Biochemist: The target is a DUF2753 family protein from Bowmanella denitrificans: MERWQSHIMAGNDCLADRQLWAAIAHYQRAIAEAEQLLDEECDAKAAVTALVVSYHNLADLYSREAEPKLAEGQLRKVHEFVLSAMRHNGNNQAMAQALNWAFTKTYQALVEHYRQYGDGQDCLVPFPTSSQSLH

The starting nanobody, numbered sequentially along its chain, is: QVQLVESGGGLVQPGGSLRLSCVDSRSISTDYQKNWYRQAPGKERELVAALFSSGKAVYADSVKGRFTISRDNAKNTVYLQMRDLKPEDTAVYYCNLDGYGAGLFSPWGQGTQVTVSS

Structure prediction before any mutation:
Amino acid sequence: MERWQSHIMAGNDCLADRQLWAAIAHYQRAIAEAEQLLDEECDAKAAVTALVVSYHNLADLYSREAEPKLAEGQLRKVHEFVLSAMRHNGNNQAMAQALNWAFTKTYQALVEHYRQYGDGQDCLVPFPTSSQSLH
Amino acid sequence: QVQLVESGGGLVQPGGSLRLSCVDSRSISTDYQKNWYRQAPGKERELVAALFSSGKAVYADSVKGRFTISRDNAKNTVYLQMRDLKPEDTAVYYCNLDGYGAGLFSPWGQGTQVTVSS
């Protein structure tokens, strides 16, 4: 967790200072650290939160750089991961709760992205009314 | 699934040049960010260069001015032109693509070894 937090914070600082290479490198490293946290299975909410935040921060970088297709790619990757993981983790209560939260966050981010860029035709995502009601 | 093959590594003297290639067996979409990474023995893998969909490139400070990332869409190939090579550039170099359809946990290929020695 500390390694992940360090990279997220450094990525945010680099992006604020417009050091694009460093920001990308830190966010990509944060993604790798979040993947490792998932493999360790120690804290489901921490690991899932780390993954979502890392992908969303990288997507925000791409949006700021006028790269909406790259931003969409990150948002879709993490959303599709969450959907797949929800299908496979019904027996893990802590993971299921973390994934319900993540579904809401990743769905909302995709809806907002498509509102801004007007192209969601090939990337329809379910509206999360049933999943939101479980919170 | 996208499969990438890195090549063009080798042994080179300090100050020398190499051009690495990364071939996509299916096709290279302009929607993907193209990345070159490197990993030296006992060190973590680091981003060396990235090429955005727009053609904008970003570089690690340690290689800026010496390395150039580019693409040839007709050949489905991404290049890393390395000039003025230094012993510190010795590493296994990896290419990957990042974007929709590339997968969440894209596996790393075998890479290509670059060795800079006097």
């Amino acid at each position: 967790m500390e390694r992940w937090q360090s990279h997220i914070m450094a990525g945010n600082d680099c992006l604020a200072d417009r050091q694009l290479w460093a920001a990308i490198a830190h966010y990509q490293r944060a993604i790798a650290e979040a993947e490792q946290l998932l493999d360790e299975e120690c804290d489901a909410k921490a690991a899932v939160t780390a993954l979502v935040v890392s992908y969303h921060n990288l997507a925000d970088l791409y949006s700021r750089e006028a790269e909406p297709k790259l931003a969409e790619g990150q948002l879709r990757k993490v959303h599709e991961f969450v959907l797949s993981a929800m299908r496979h983790n019904g027996n893990n209560q802590a993971m299921a709760q973390a994934l319900n939260w993540a579904f809401t966050k990743t769905y909302q981010a995709l809806v907002e992205h498509y509102r801004q860029y007007g192209d969601g035709q090939d990337c329809l995502v379910p509206f999360p009314t049933s999943s939101q009601s479980l919170h | 699934q996208v499969q990438l093959v890195e090549s063009g590594g080798g042994l080179v003297q300090p100050g020398g040049s190499l051009r690495l290639s990364c071939v996509d067996s299916r096709s290279i979409s302009t929607d993907y960010q193209k990345n070159w990474y490197r990993q030296a023995p006992g060190k973590e893998r680091e981003l060396v260069a990235a090429l955005f969909s727009s053609g904008k490139a970003v570089y690690a400070d340690s290689v800026k001015g010496r390395f150039t990332i580019s693409r040839d869409n007709a050949k489905n190939t991404v290049y890393l032109q390395m000039r003025d090579l230094k012993p510190e550039d010795t590493a296994v170099y990896y290419c990957n693509l990042d974007g929709y359809g590339a997968g969440l946990f894209s596996p790393w290929g075998q890479g290509t070894q670059v060795t800079v020695s006097s």

Structural biologist: Every structure and change in binding here is computed, not measured.

Biochemist: With Gly99 to Arg in CDR3, does the binder become less sticky toward the target?

Structural biologist: Yes, far less, by prediction. Gly99 only grazes the target's Gly73, Gln74 and Lys77, and the mutant has no reliable docking position. Arginine probably lacks room against that helix and brings a positive charge near the lysine.

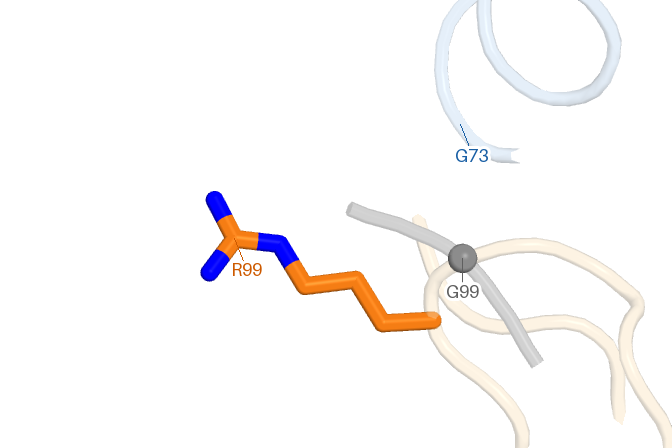
Gly99 to Arg beside the target's Gly73, with the old residue gray, the new one orange and the target's residues blue. Here and below, any dashes link polar atoms that lie close in one sampled model; the text follows the consensus of the predictions, so the two can differ.

Biochemist: Tell me whether Asp98 to Glu, also in CDR3, affects binding.

Structural biologist: It seems to: predicted binding weakens. Asp98 hydrogen-bonds to the target's Gln74 and forms a salt bridge with its Lys77. Glutamate keeps the hydrogen bond and adds one to the target's Tyr62, but loses the bridge, and the binder's Leu47, Leu104 and Phe105 lose some packing. The longer acid may fit less well.

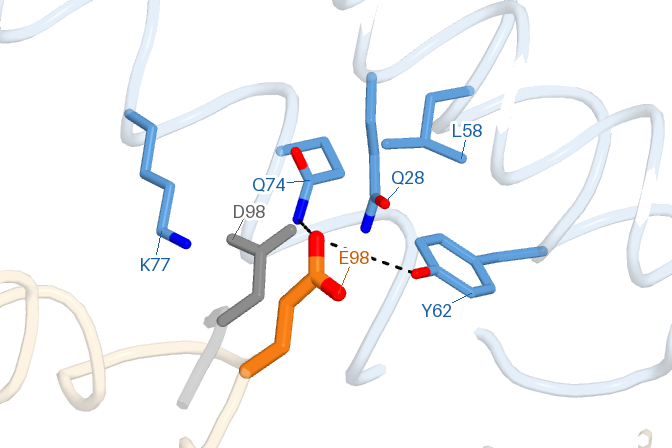
Asp98 to Glu, with the target's Tyr62, Gln74 and Lys77.

Biochemist: Which direction does affinity move with Asp98 to Arg?

Structural biologist: Sharply downward, as modelled. No dependable complex emerges, plausibly because a long, positive side chain replaces the acid that paired with the target's Lys77.

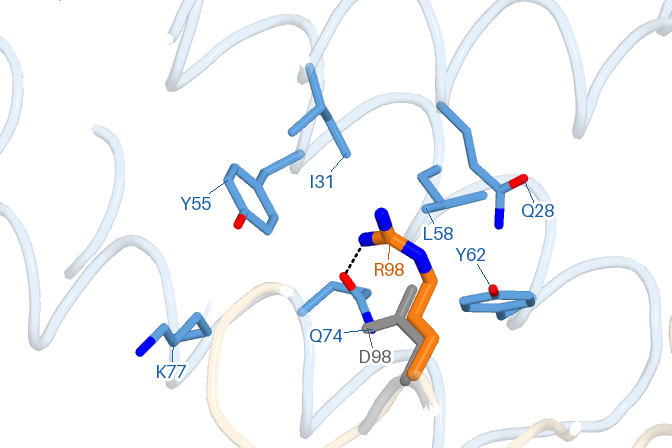
Asp98 to Arg, with the target's Tyr62, Gln74 and Lys77.

Biochemist: If the best design so far, still the starting one, acquires Ser53 to Glu in CDR2, where would binding move?

Structural biologist: Downward, the prediction says. Serine rests against the target's Leu70. Glutamate instead forms a salt bridge with the target's Lys69, but sits near its negative Glu67. The binder's Asp31 also leaves that lysine, and its Phe105 loses packing. Repulsion and lost contacts may outweigh the new bridge.

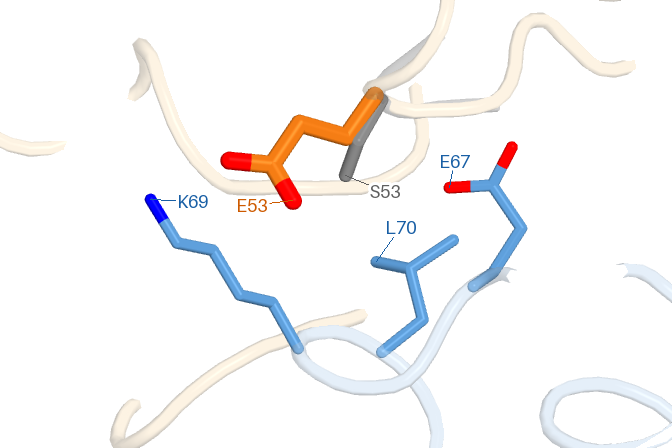
Ser53 to Glu, with the target's Glu67, Lys69 and Leu70.

Biochemist: Does Phe52 to Trp, next door, improve binding?

Structural biologist: No, predicted binding is much worse. Phenylalanine lies against the target's Ile24, Glu65, Glu67 and Leu70, whereas the tryptophan mutant finds no convincing placement. The double ring is probably too bulky there.

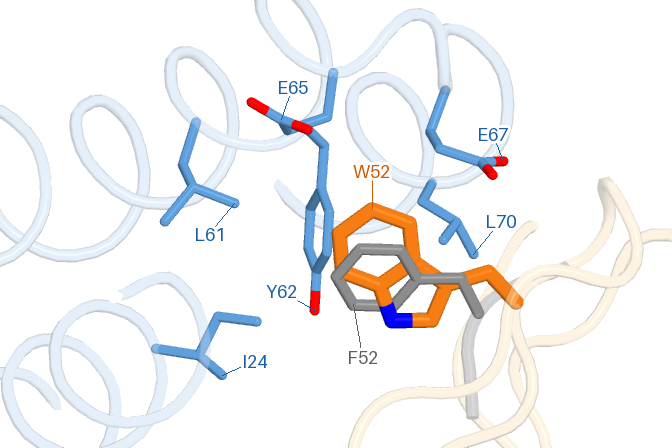
Phe52 to Trp, with the target's Ile24, Glu65, Glu67 and Leu70.

Biochemist: Would Ser53 to Ala make the binder worse or better?

Structural biologist: Better, by prediction, so this becomes the best design so far. Alanine touches the target's Leu70 just as serine does, while the binder's Leu104 loses contact with the target's Tyr55. The contacts don't explain the gain, though a methyl group may suit a leucine neighbor better than a hydroxyl does.

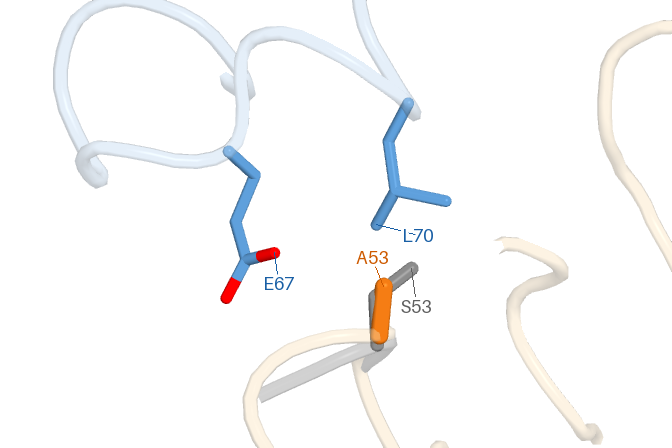
Ser53 to Ala, with the target's Glu67 and Leu70.

Biochemist: With Gln33 to Leu added in CDR1, is the binder less sticky?

Structural biologist: No, it is predicted to be stickier, and the mutation is kept. Glutamine hydrogen-bonds to the target's Tyr62 and touches both that ring and Leu70; leucine keeps only the ring contact. The binder's Asn35 gains a hydrogen bond to the target's Gln28, while its Phe52 leaves the tyrosine. A nonpolar side chain may suit this largely hydrophobic patch.

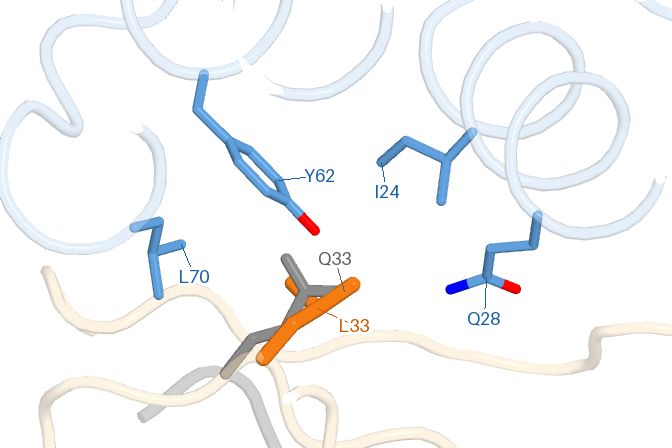
Gln33 to Leu, with the target's Gln28, Tyr62 and Leu70.

Biochemist: Do Leu33 to Ile, Phe52 to Asp and Ala53 to Pro together affect binding?

Structural biologist: They seem to: predicted binding weakens greatly, with no trustworthy arrangement. The original residues cover the target's Leu20, Ile24, Tyr62, Glu65, Glu67 and Leu70. Aspartate could be repelled by those glutamates, proline could strain the loop, and isoleucine branches differently, but their effects cannot be separated.

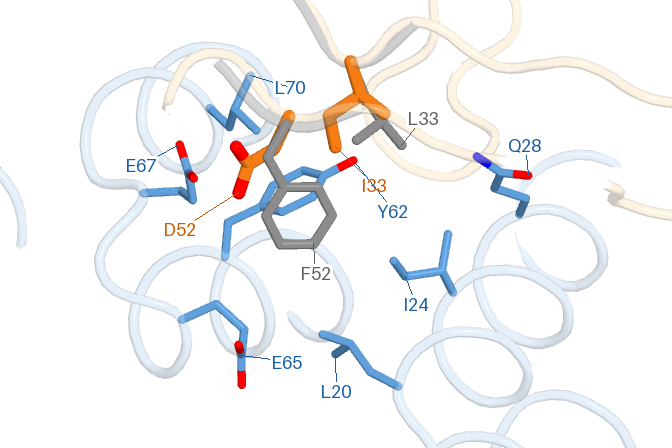
Phe52 to Asp and Leu33 to Ile, laid onto the earlier design's pose, with the target's Ile24, Tyr62, Glu65, Glu67 and Leu70.

Biochemist: Which way does affinity move with Leu33 to Tyr?

Structural biologist: Steeply downward, as computed. Leucine sits against the target's Tyr62, but the mutant cannot be docked with any certainty. The larger, rigid ring probably crowds the site.

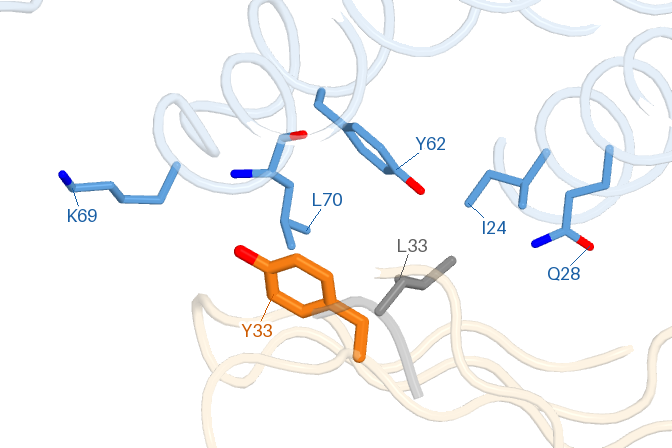
Leu33 to Tyr, laid onto the earlier design's pose, with the target's Ile24, Tyr62 and Leu70.

Biochemist: If the best design so far acquires Leu104 to Ile in CDR3, where would binding go?

Structural biologist: Probably nowhere; the prediction stays flat, and leucine remains. It contacts the target's Glu35 and Phe81, with a backbone hydrogen bond to the glutamate. Isoleucine merely brushes the target's Asp39, while the binder's Phe105 settles against that glutamate. This stretch of loop seems able to trade contacts cheaply.

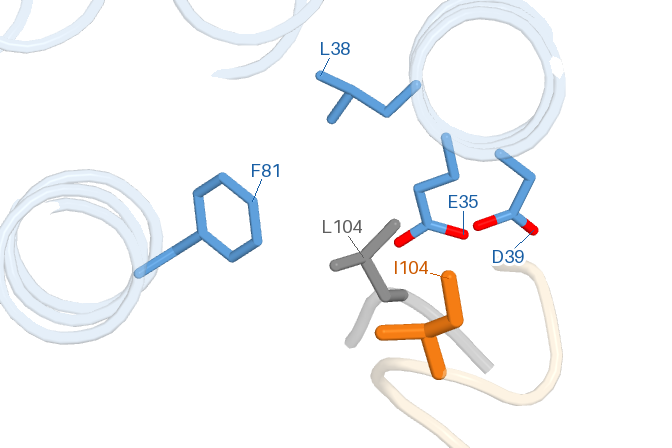
Leu104 to Ile, with the target's Glu35, Asp39 and Phe81.

Biochemist: Does Thr30 to Ile in CDR1 improve binding?

Structural biologist: No, it is predicted to be roughly neutral and isn't adopted. Neither residue makes lasting contact with the target.

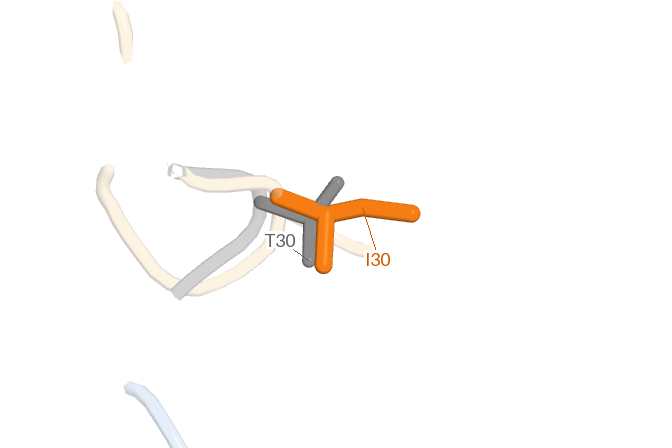
Thr30 to Ile, with no target residue close enough to draw.

Biochemist: Would Phe52 to Met, Asp98 to Gln and Leu104 to Ser together make the binder worse or better?

Structural biologist: Worse, in the prediction. Methionine keeps the target's Leu20, Glu67 and Leu70 but loses Ile24 and Glu65. Glutamine trades aspartate's bonds to the target's Tyr62, Gln74 and Lys77 for a hydrogen bond to its Gln28. Serine hydrogen-bonds to the target's Glu35 but leaves its Phe81. The binder's Tyr100 gains packing and its Leu47 loses some. No single mutation can be blamed.

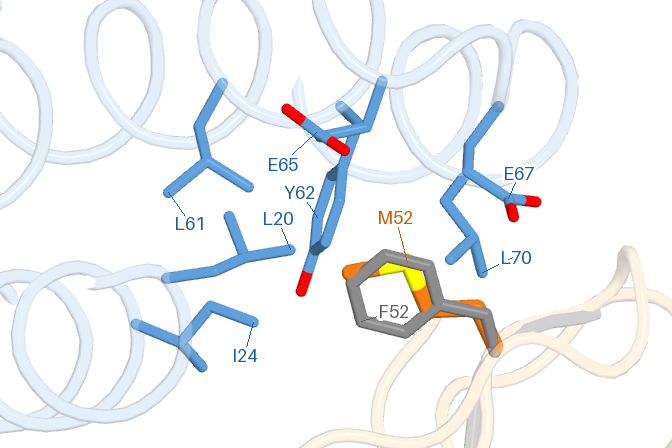
Phe52 to Met, with the target's Leu20, Ile24, Glu65, Glu67 and Leu70.

Biochemist: With Asp98 to Phe, does the binder become less sticky?

Structural biologist: No, about equally sticky by prediction, so aspartate stays. The ring gives up the polar bonds to the target's Tyr62, Gln74 and Lys77 and nestles against its Gln28, Ile31 and Leu58. Hydrophobic packing apparently compensates, so the salt bridge is replaceable.

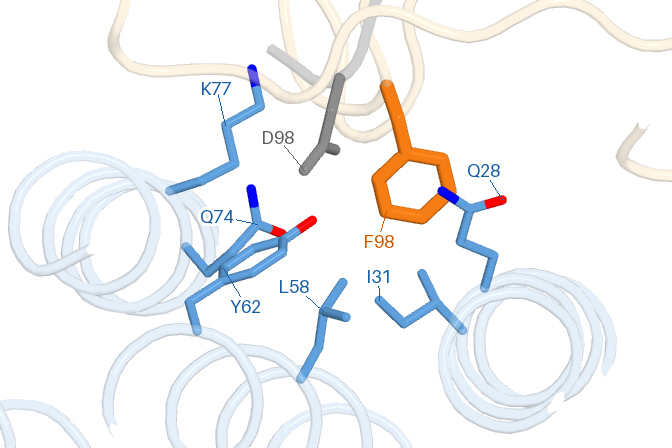
Asp98 to Phe, with the target's Gln28, Ile31, Leu58 and Lys77.

Biochemist: Tell me whether Phe52 to Leu, with Ala102 to Pro and Phe105 to Asn in CDR3, affects binding.

Structural biologist: It seems to: predicted binding improves, and all three are carried forward. Leucine keeps only the target's Glu67 and Leu70. Proline loses alanine's backbone hydrogen bond to the target's Tyr55, and asparagine loses phenylalanine's faint touch on its Glu35.

The whole binder shifts. Its Glu44 gains a salt bridge to the target's Arg3, its Ala53 backbone hydrogen-bonds to the target's Glu67, and its Tyr100 meets the target's Gly73, while its Leu33, Leu47 and Leu104 each lose a contact. The new seating may explain the gain, but no one mutation can take credit.

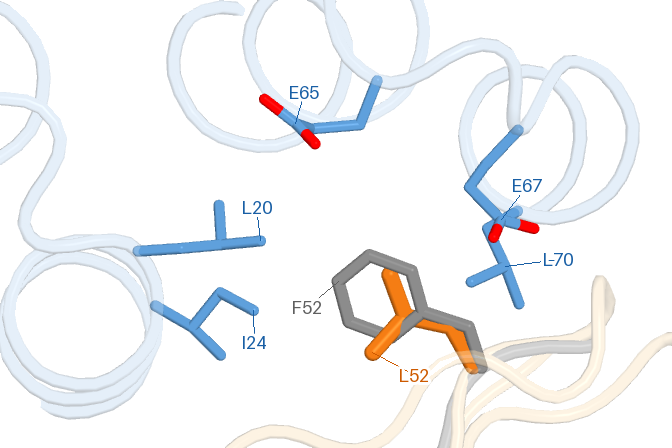
Phe52 to Leu, with the target's Ile24, Glu67 and Leu70.

Biochemist: Which direction does affinity move with Thr30 to Ser?

Structural biologist: Predicted affinity stays about put, and threonine remains. Serine, like threonine, has no stable partner on the target.

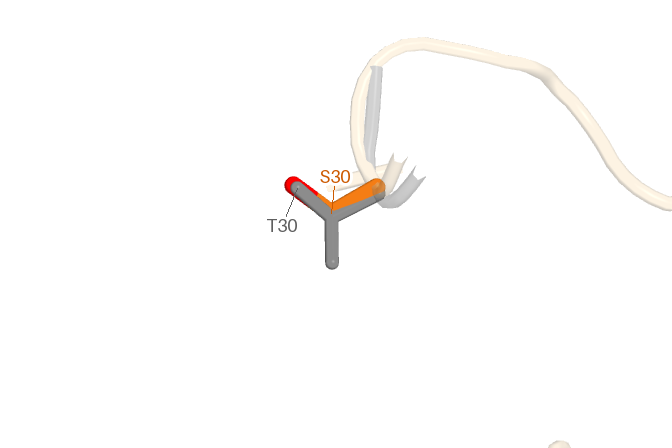
Thr30 to Ser, with no target residue near enough to show.

Biochemist: Which design is best overall?

Structural biologist: The one carrying Gln33 to Leu, Phe52 to Leu, Ser53 to Ala, Ala102 to Pro and Phe105 to Asn. It has a confidently modelled interface and is predicted to bind far better than the start: QVQLVESGGGLVQPGGSLRLSCVDSRSISTDYLKNWYRQAPGKERELVAALLASGKAVYADSVKGRFTISRDNAKNTVYLQMRDLKPEDTAVYYCNLDGYGPGLNSPWGQGTQVTVSS

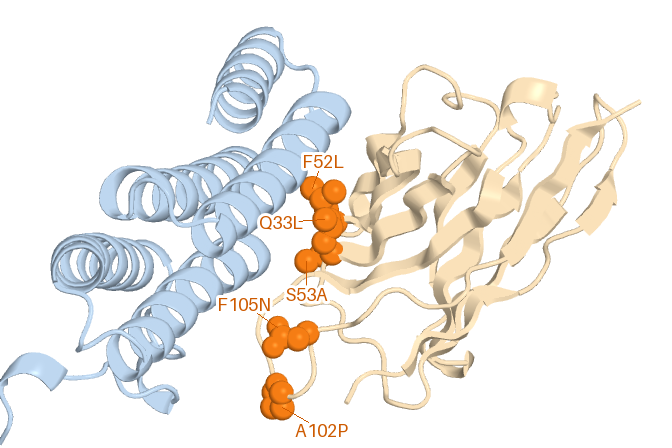
The final complex, with the target pale blue, the binder pale orange and side chains that differ from the start as orange spheres.

Biochemist: What does this target want from a binder?

Structural biologist: The predictions favor modest nonpolar side chains around the target's Leu70, supplied by the binder's Leu33, Leu52 and Ala53. In CDR3, they favor aspartate at 98 facing the target's Gln74 and Lys77, although phenylalanine does about as well by packing nearby. The binder's Tyr100 lies along the same helix.

Other contacts persist but are untested by mutation. The binder's nonpolar Leu47, Val58 and Ala60 surround the target's Trp21. Its Tyr37 and Ser54 hydrogen-bond to the target's Gln28 and Glu67, respectively. Its Glu44 pairs with the target's Arg3 and Arg29, and its Lys56 with the target's Glu65.

On the binder, positions 30 and 104 tolerate the single mutations tried. The predictions disfavor tyrosine at 33, tryptophan at 52, glutamate at 53 or 98, and arginine at 98 or 99.